Student: The target is a bacterial DUF4019 domain-containing protein: MLIAGMFVLAGCSAGKDLPLAEQGVTDFHKKLDAGQFDALYAAAGDDLKRSATAATWDQLLAAVHRKLGAFKSGSSAGWNDNFTPSGHFLYLNYASDYERGKAQENFAFRITGGKALLVGYHVNSDALILN

The starting nanobody, numbered sequentially along its chain, is: QVQLVESGGGSVQPGGSLRLSCVVSGYTSSIQSMGWFRQVPGKGLEWVSGIIIIFNLTYYADSVKGRFTISQDNAKNTVYLQMNSLKPEDTAMYYCAATSQMSPNYDGMDYWGKGTQVTVSS

Co-folded model of the target and the binder:
């Protein structure tokens, strides 16, 4: 059972983990729209908590929520499965449509114990500058 | 062509500090990860620290955790390694490396600098 669309023919280890990470992206957008930024932070992996404070996380997501508006849809633009000395990571790239503009969103998940923990989020959008 | 130039090496007494810099030039927008590696004469290459640029995710070998800090200044296309509480065993040639992959380890490094020497001795 492979997640269709972006990495067909990948008989790689990501086949079991990719659905978990994609659900994490769906959950991210749902909570972003609901303004539940603290819930996203609380559930995030320690890597994210070391790289950003709750305050800087809230500032970023509040800006995304206010300037981009509601999430409408996203399509996968690729993914990368990476085993490193620091852990097992799965990176996802999305081309996302929001109410007030398009965004390129990048997600990093730590894969551990059958779970995908959000450990990084990056967004690039003209709407964040112009709105 | 991506080029990496390290600087900031030198000699310091035990307990001292040094700050290494790695300036990246060329097609820098393709770089996703950078790292620091070191080599002691007669020993193999050892990964020290790495950073995934867009996430500002930083990682360290156990031997340097709490003493070394990797950081970045994207406006200057520069990655730093702040080395505190230096020990004689930190003596090595330090190399900066970069890759277009989101992989802070040496298996994914496409580009390497020429290195800068760090010597910790009385």
């Amino acid at each position: 059972m492979l997640i269709a669309g972006m990495f067909v023919l990948a008989g790689c280890s990501a086949g079991k983990d990719l659905p978990l990470a994609e659900q994490g992206v769906t959950d991210f957008h749902k909570k972003l729209d609901a303004g539940q930024f603290d819930a996203l932070y609380a559930a995030a992996g320690d890597d994210l908590k070391r790289s950003a404070t709750a305050a800087t996380w809230d500032q970023l997501l509040a800006a995304v929520h206010r300037k981009l508006g509601a999430f409408k849809s996203g399509s996968s633009a690729g993914w990368n499965d990476n085993f490193t000395p620091s852990g097992h990571f799965l990176y996802l790239n999305y081309a996302s449509d929001y109410e007030r503009g398009k965004a390129q969103e990048n997600f990093a998940f730590r894969i551990t114990g059958g779970k995908a923990l959000l450990v990084g989020y990056h967004v690039n959008s003209d709407a964040l500058i112009l709105n | 062509q991506v080029q990496l130039v390290e600087s900031g090496g030198g000699s310091v007494q035990p307990g001292g500090s040094l700050r290494l810099s790695c300036v990246v030039s060329g097609y820098t927008s393709s770089i996703q990860s950078m790292g620091w590696f070191r080599q002691v004469p007669g020993k193999g290459l050892e990964w020290v620290s790495g950073i995934i640029i867009i996430f500002n995710l930083t990682y360290y070998a156990d031997s340097v955790k709490g003493r070394f800090t990797i950081s970045q200044d994207n406006a200057k296309n520069t990655v730093y390694l702040q080395m505190n509480s230096l020990k004689p065993e930190d003596t090595a040639m330090y190399y900066c490396a970069a890759t277009s992959q989101m992989s802070p380890n040496y298996d994914g490094m496409d580009y390497w600098g020429k290195g800068t020497q760090v010597t910790v001795s009385s």

Tutor: All the structures and outcomes here are predicted by models, and none has been checked by experiment.

Student: What happens with the binder substitutions Phe55 to Tyr, Leu57 to Met and Gln101 to Glu?

Tutor: Computed binding falls sharply, so the starting design remains our template. In CDR2, Phe55 originally nestles against the target's strand residues Tyr91, Asn106 to Ala108 and Gly120 to His122, while Leu57 meets target Asp47 and Val119. Gln101 has no stable partner. The variant cannot be placed reliably, leaving the cause unclear.

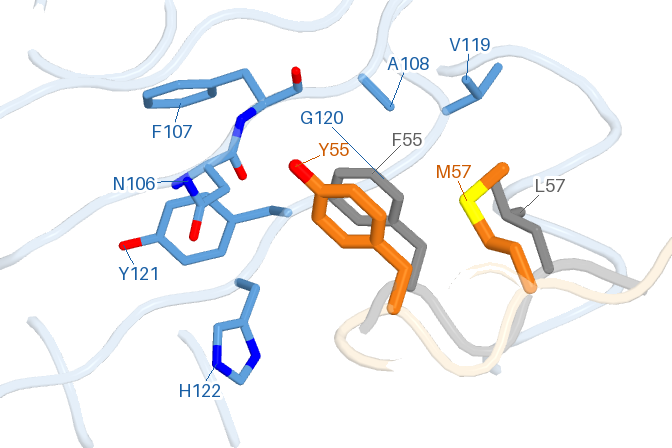
Phe55 to Tyr and Leu57 to Met near target Asn106, Val119 and His122, with old side chains gray, new ones orange and target residues blue. The close-ups each come from a single predicted structure, whose polar contacts are dashed; a bond that most other predictions lack is treated as absent in the text.

Student: And Phe55 to His with Met102 to Trp?

Tutor: That ranks far worse, with no dependable pose. In CDR3, Met102 lies against target Tyr91, and its backbone hydrogen-bonds to that residue and Asn82. Histidine may be too polar, or tryptophan too bulky.

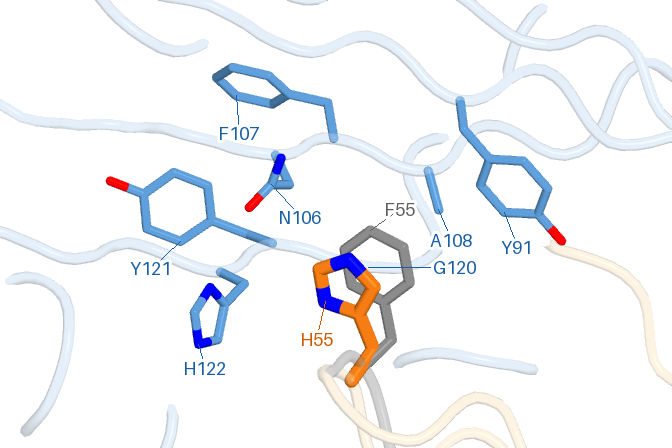
Phe55 to His, overlaid on the template's pose, near target Tyr91 and His122.

Student: What about Met102 to Tyr and Pro104 to Asp?

Tutor: The pair is predicted to be beneficial and enters the template. Tyr102 retains the backbone bond to target Asn82 and rests against Tyr91, though no longer bonding to it. Where proline only touched target Thr84, Asp104 also hydrogen-bonds to Thr84 and Ser86. A carboxylate suits those hydroxyl-bearing residues, which may explain the gain.

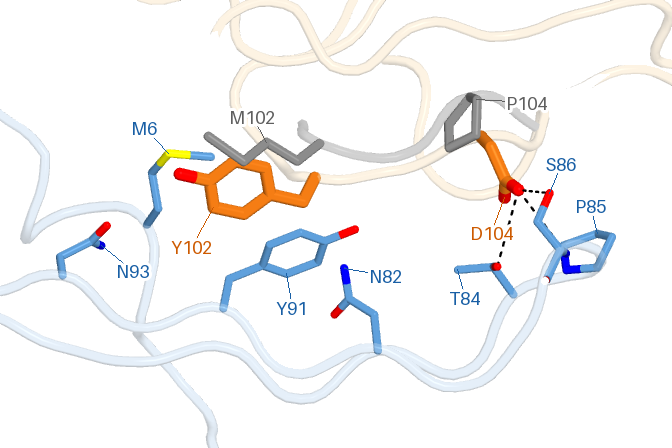
Met102 to Tyr and Pro104 to Asp near target Asn82, Thr84, Ser86 and Tyr91.

Student: How do Ile52 to Val and Ile54 to His fare?

Tutor: They rank worse and are dropped. The shorter Val52 only grazes target Tyr91, which isoleucine leaned on, and His54 keeps target His122 but loses Asn106. Looser packing against the strands is a plausible cause.

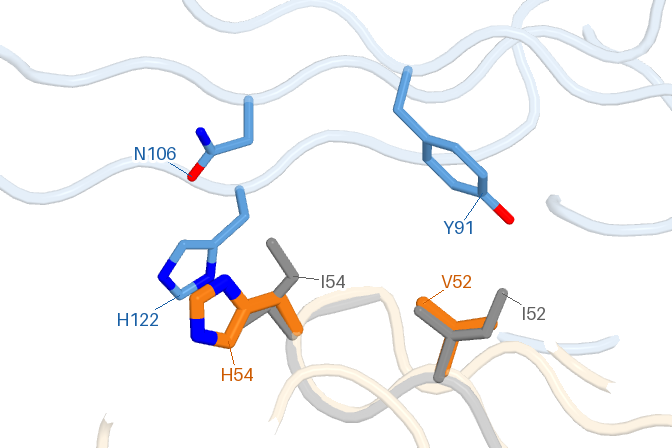
Ile52 to Val and Ile54 to His near target Tyr91, Asn106 and His122.

Student: Gln32 to Tyr, Ile54 to Asn and Leu57 to Trp?

Tutor: This round is predicted to be strongly deleterious, and the pose becomes uncertain. Gln32 had no lasting contact to lose. Asparagine may weaken the packing at 54, or tryptophan may crowd the site at 57.

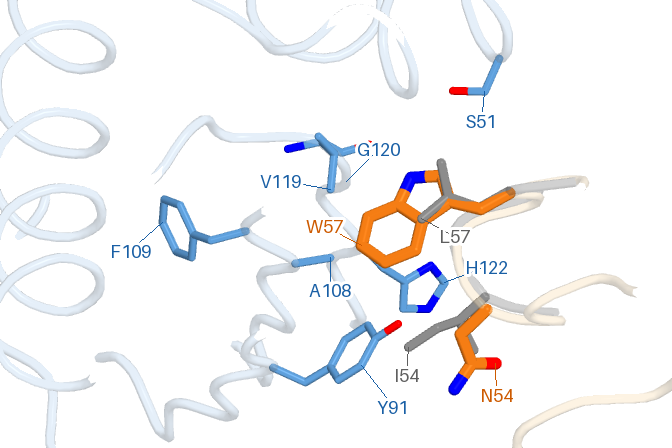
Ile54 to Asn and Leu57 to Trp, overlaid on the template's pose, near target Val119 and His122.

Student: What of Tyr59 to Phe with Asp104 to Thr?

Tutor: They are predicted to be neutral, and the template stands. Phe59 still touches target Ser86 and Phe89 but lacks the hydroxyl that bonded to Asp47. Thr104 loses aspartate's contacts. The pose shifts, bringing binder Leu57 onto target Phe89 and binder Asn105 off target Pro85, so rearrangement may offset the lost bonds.

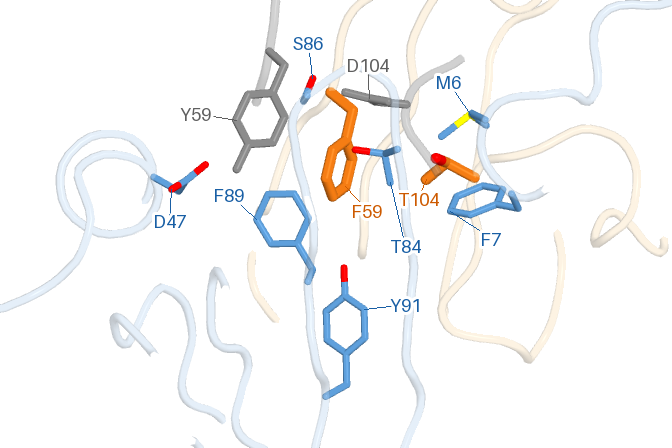
Tyr59 to Phe and Asp104 to Thr near target Asp47, Thr84, Ser86 and Phe89.

Student: And Phe55 to Gln plus Asn56 to Phe?

Tutor: Computed binding drops steeply, and no trustworthy pose emerges. Asn56 only brushed target Ser51, and a ring there apparently cannot replace the one removed from 55.

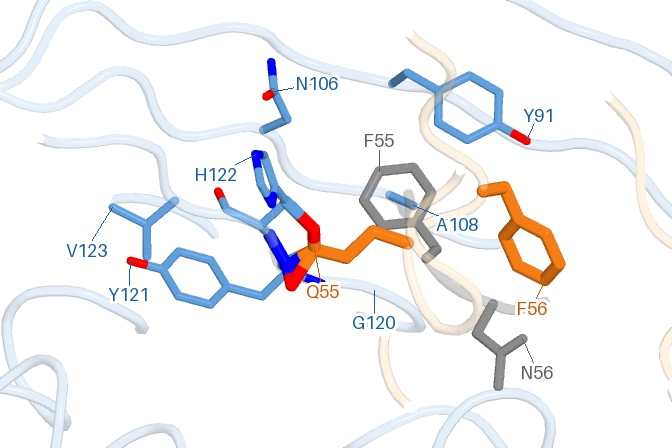
Phe55 to Gln and Asn56 to Phe near target Tyr91, Asn106 and His122.

Student: How about Ile54 to Leu and Leu57 to Ile?

Tutor: The variant ranks worse. Leu54 preserves contact with target Asn106 and His122, but Ile57 keeps only Val119, losing Asp47. Binder Ile52 also leaves target Tyr91, and binder Tyr59 loses its bond to Asp47. These side chains are isomers, so shape seems to matter beyond hydrophobicity.

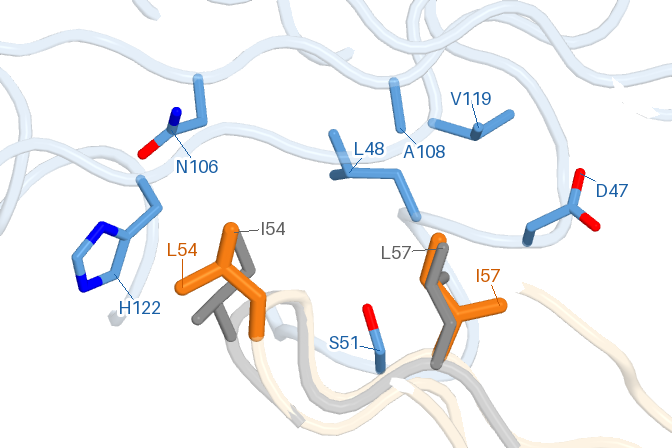
Ile54 to Leu and Leu57 to Ile near target Asp47, Asn106, Val119 and His122.

Student: What follows from Gln32 to Arg, Gln101 to Arg and Gly108 to Asp?

Tutor: Computed binding goes up, and all three join the template. None of these positions had a stable contact, and now only Arg32 skims target Asn80 and Asn93. Elsewhere, binder Trp47, Tyr59 and Tyr102 gain packing against target Pro85, Asp47 and Asn80, respectively, while binder Ile52, Asp104 and Asn105 lose some. The contacts do not clearly explain the gain.

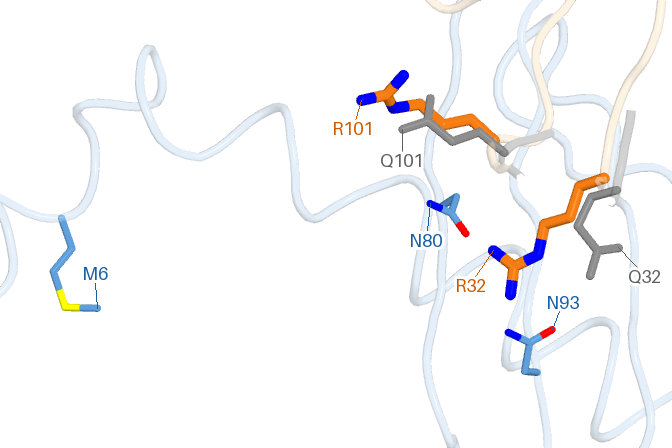
Gln32 to Arg and Gln101 to Arg near target Asn80 and Asn93.

Student: Then Arg32 to Phe with Asn105 to Ala?

Tutor: That is predicted to be deleterious. Ala105 gives up asparagine's hydrogen bond to the target's Phe83 backbone and its contact with Thr84. The pose shifts, and binder Asp104 loses target Ser86. Phe32 reaches target Tyr91 and the Tyr102 backbone bonds to target Asn80, but these gains seem insufficient.

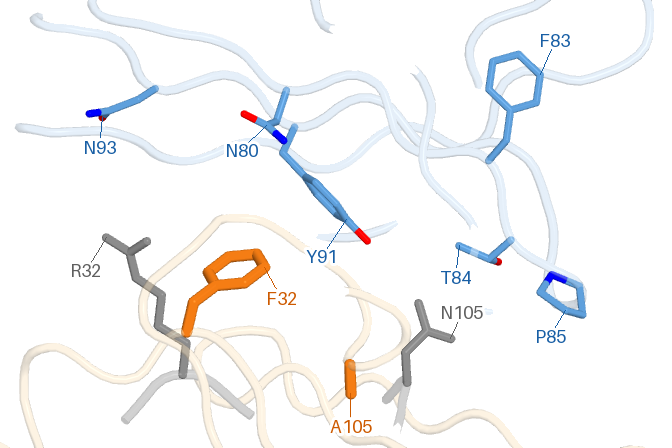
Arg32 to Phe and Asn105 to Ala near target Phe83, Thr84 and Tyr91.

Student: Ile54 to Met and Leu57 to Pro?

Tutor: They rank far worse, with no reliable placement. Both original residues packed against the target. Proline restricts the backbone and removes its amide hydrogen, so it could distort CDR2, though methionine may contribute.

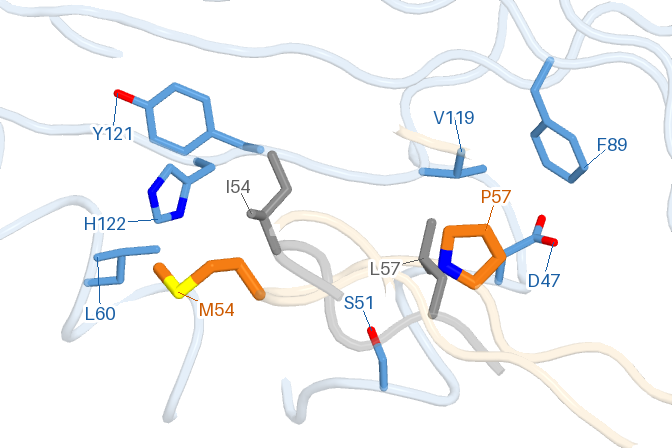
Ile54 to Met and Leu57 to Pro near target Asp47, Val119 and His122.

Student: What do Asp104 to Leu and Asn105 to Asp do?

Tutor: Computed binding goes down. Both positions disengage, losing hydrogen bonds to target Phe83, Thr84 and Ser86, and binder Trp47 leaves target Pro85. Leucine's side chain cannot hydrogen-bond and aspartate's cannot donate as asparagine's does, which may explain the losses.

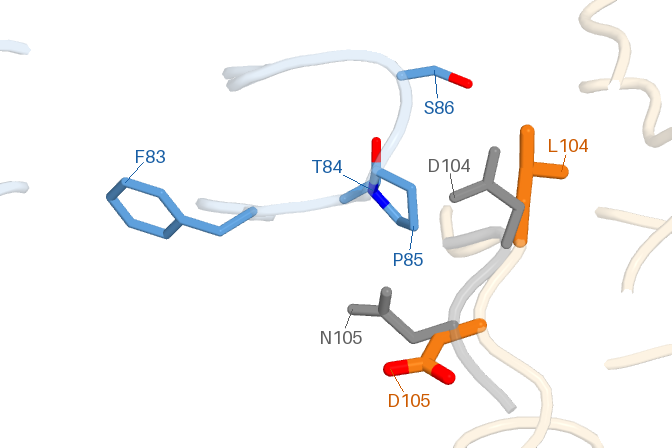
Asp104 to Leu and Asn105 to Asp near target Phe83, Thr84, Pro85 and Ser86.

Student: And Leu57 to Ile with Tyr102 to Arg?

Tutor: The prediction is strongly deleterious, with the pose unresolved. Tyr102 lay against target Asn80 and Tyr91. Arginine might fit poorly beside binder Arg101, but Ile57 also appeared in an earlier losing round, so blame cannot be assigned.

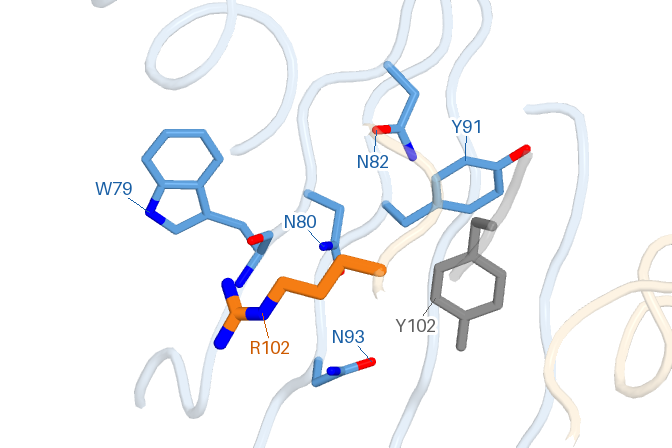
Tyr102 to Arg, overlaid on the template's pose, near target Asn80, Asn82 and Tyr91.

Student: How about Leu57 to Arg, Ser103 to Asp and Asp104 to Gly?

Tutor: This ranks far worse and yields no credible pose. Arginine brings a long, charged chain to where leucine met target Val119, while glycine removes the side chain bonding to target Thr84 and Ser86. Either could hurt, as could the new charge at 103, where serine only grazed Thr84.

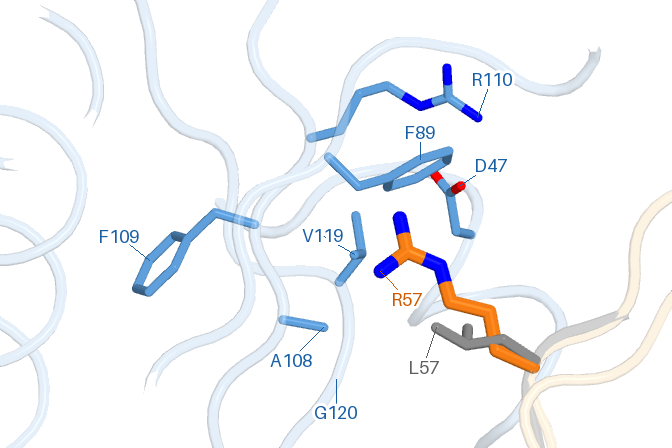
Leu57 to Arg, overlaid on the template's pose, near target Asp47, Arg110 and Val119.

Student: Phe55 to Met and Asn105 to Thr?

Tutor: Computed binding falls a long way. Met55 retains part of phenylalanine's site but misses target Tyr91, Tyr121 and His122, suggesting that a flexible chain cannot cover what a ring does. Thr105 loses the bond to target Phe83, and binder Tyr102 slips off target Asn80.

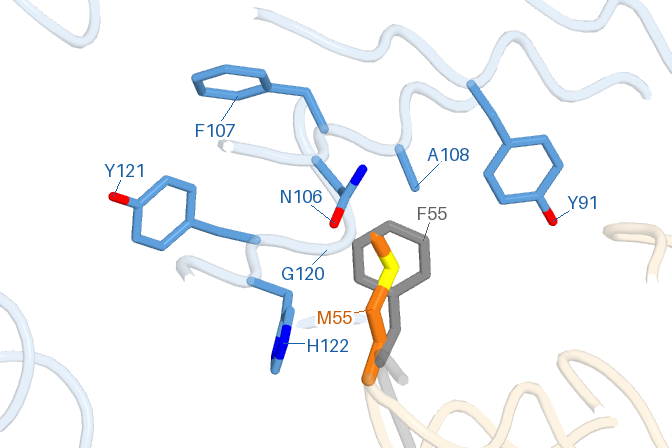
Phe55 to Met near target Tyr91, Asn106, Tyr121 and His122.

Student: What about Phe55 to Arg, Tyr59 to Ser and Asp104 to Ser?

Tutor: Together they are predicted to be highly deleterious, and the binder cannot be placed with confidence. Losing both rings probably strips much of the packing, including Tyr59's against target Asp47, Ser86 and Phe89. Asp104's bonds may suffer too.

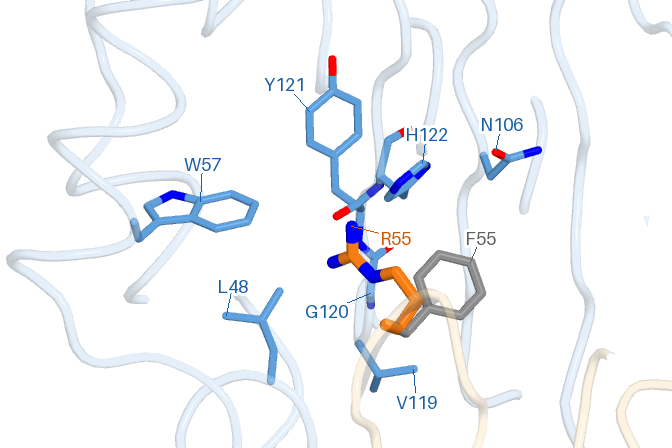
Phe55 to Arg, overlaid on the template's pose, near target Asn106, Tyr121 and His122.

Student: And Tyr102 to Glu with Tyr106 to Glu?

Tutor: The pair ranks better and is kept. Like tyrosine, Glu102 touches target Tyr91 and bonds through its backbone to Asn82, but it adds backbone and side-chain hydrogen bonds to target Asn80. Binder Ser103 and Asn105 gain bonds to Asn82. This network plausibly explains the gain, although binder position 106, without a stable contact before or after, could contribute indirectly.

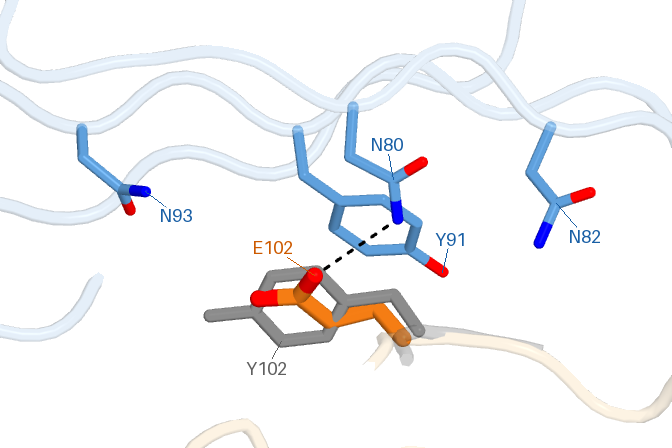
Tyr102 to Glu near target Asn80, Asn82 and Tyr91.

Student: Which design is best overall?

Tutor: This latest template, which ranks far better than the start: QVQLVESGGGSVQPGGSLRLSCVVSGYTSSIRSMGWFRQVPGKGLEWVSGIIIIFNLTYYADSVKGRFTISQDNAKNTVYLQMNSLKPEDTAMYYCAATSRESDNEDDMDYWGKGTQVTVSS

It carries Gln32 to Arg, Gln101 to Arg, Met102 to Glu, Pro104 to Asp, Tyr106 to Glu and Gly108 to Asp. Its interface is confidently predicted, with Arg101 now hydrogen-bonding to target Asn80.

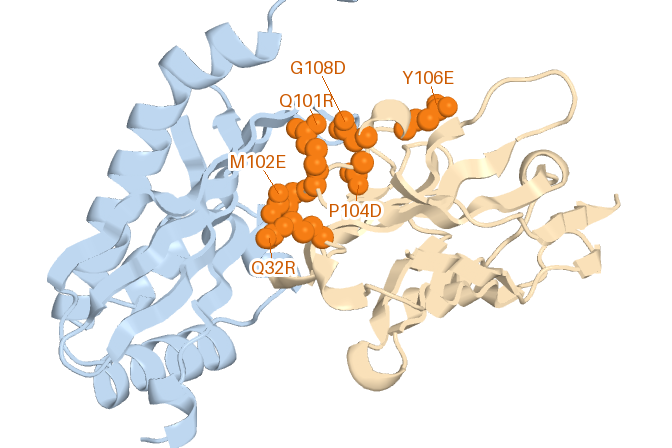
The final complex, with the target pale blue, the binder pale orange and side chains differing from the start as orange spheres.

Student: So what does this target want from a binder?

Tutor: The predictions favor hydrophobic packing from CDR2: Phe55 across the target's strands, Ile54 against target Asn106 and His122, Leu57 beside target Asp47, and an aromatic ring at 59 against target Phe89. From CDR3 they favor polar residues at 101 to 105, hydrogen-bonding to target Asn80, Asn82, Ser86 and the Phe83 backbone. Position 102 accommodates methionine, tyrosine or glutamate, each touching target Tyr91 and bonding through its backbone to Asn82.

They disfavor replacing binder Ile54, Phe55, Leu57 or Asn105, even with similar residues. Every round combines substitutions, however, so each position's preference remains an inference.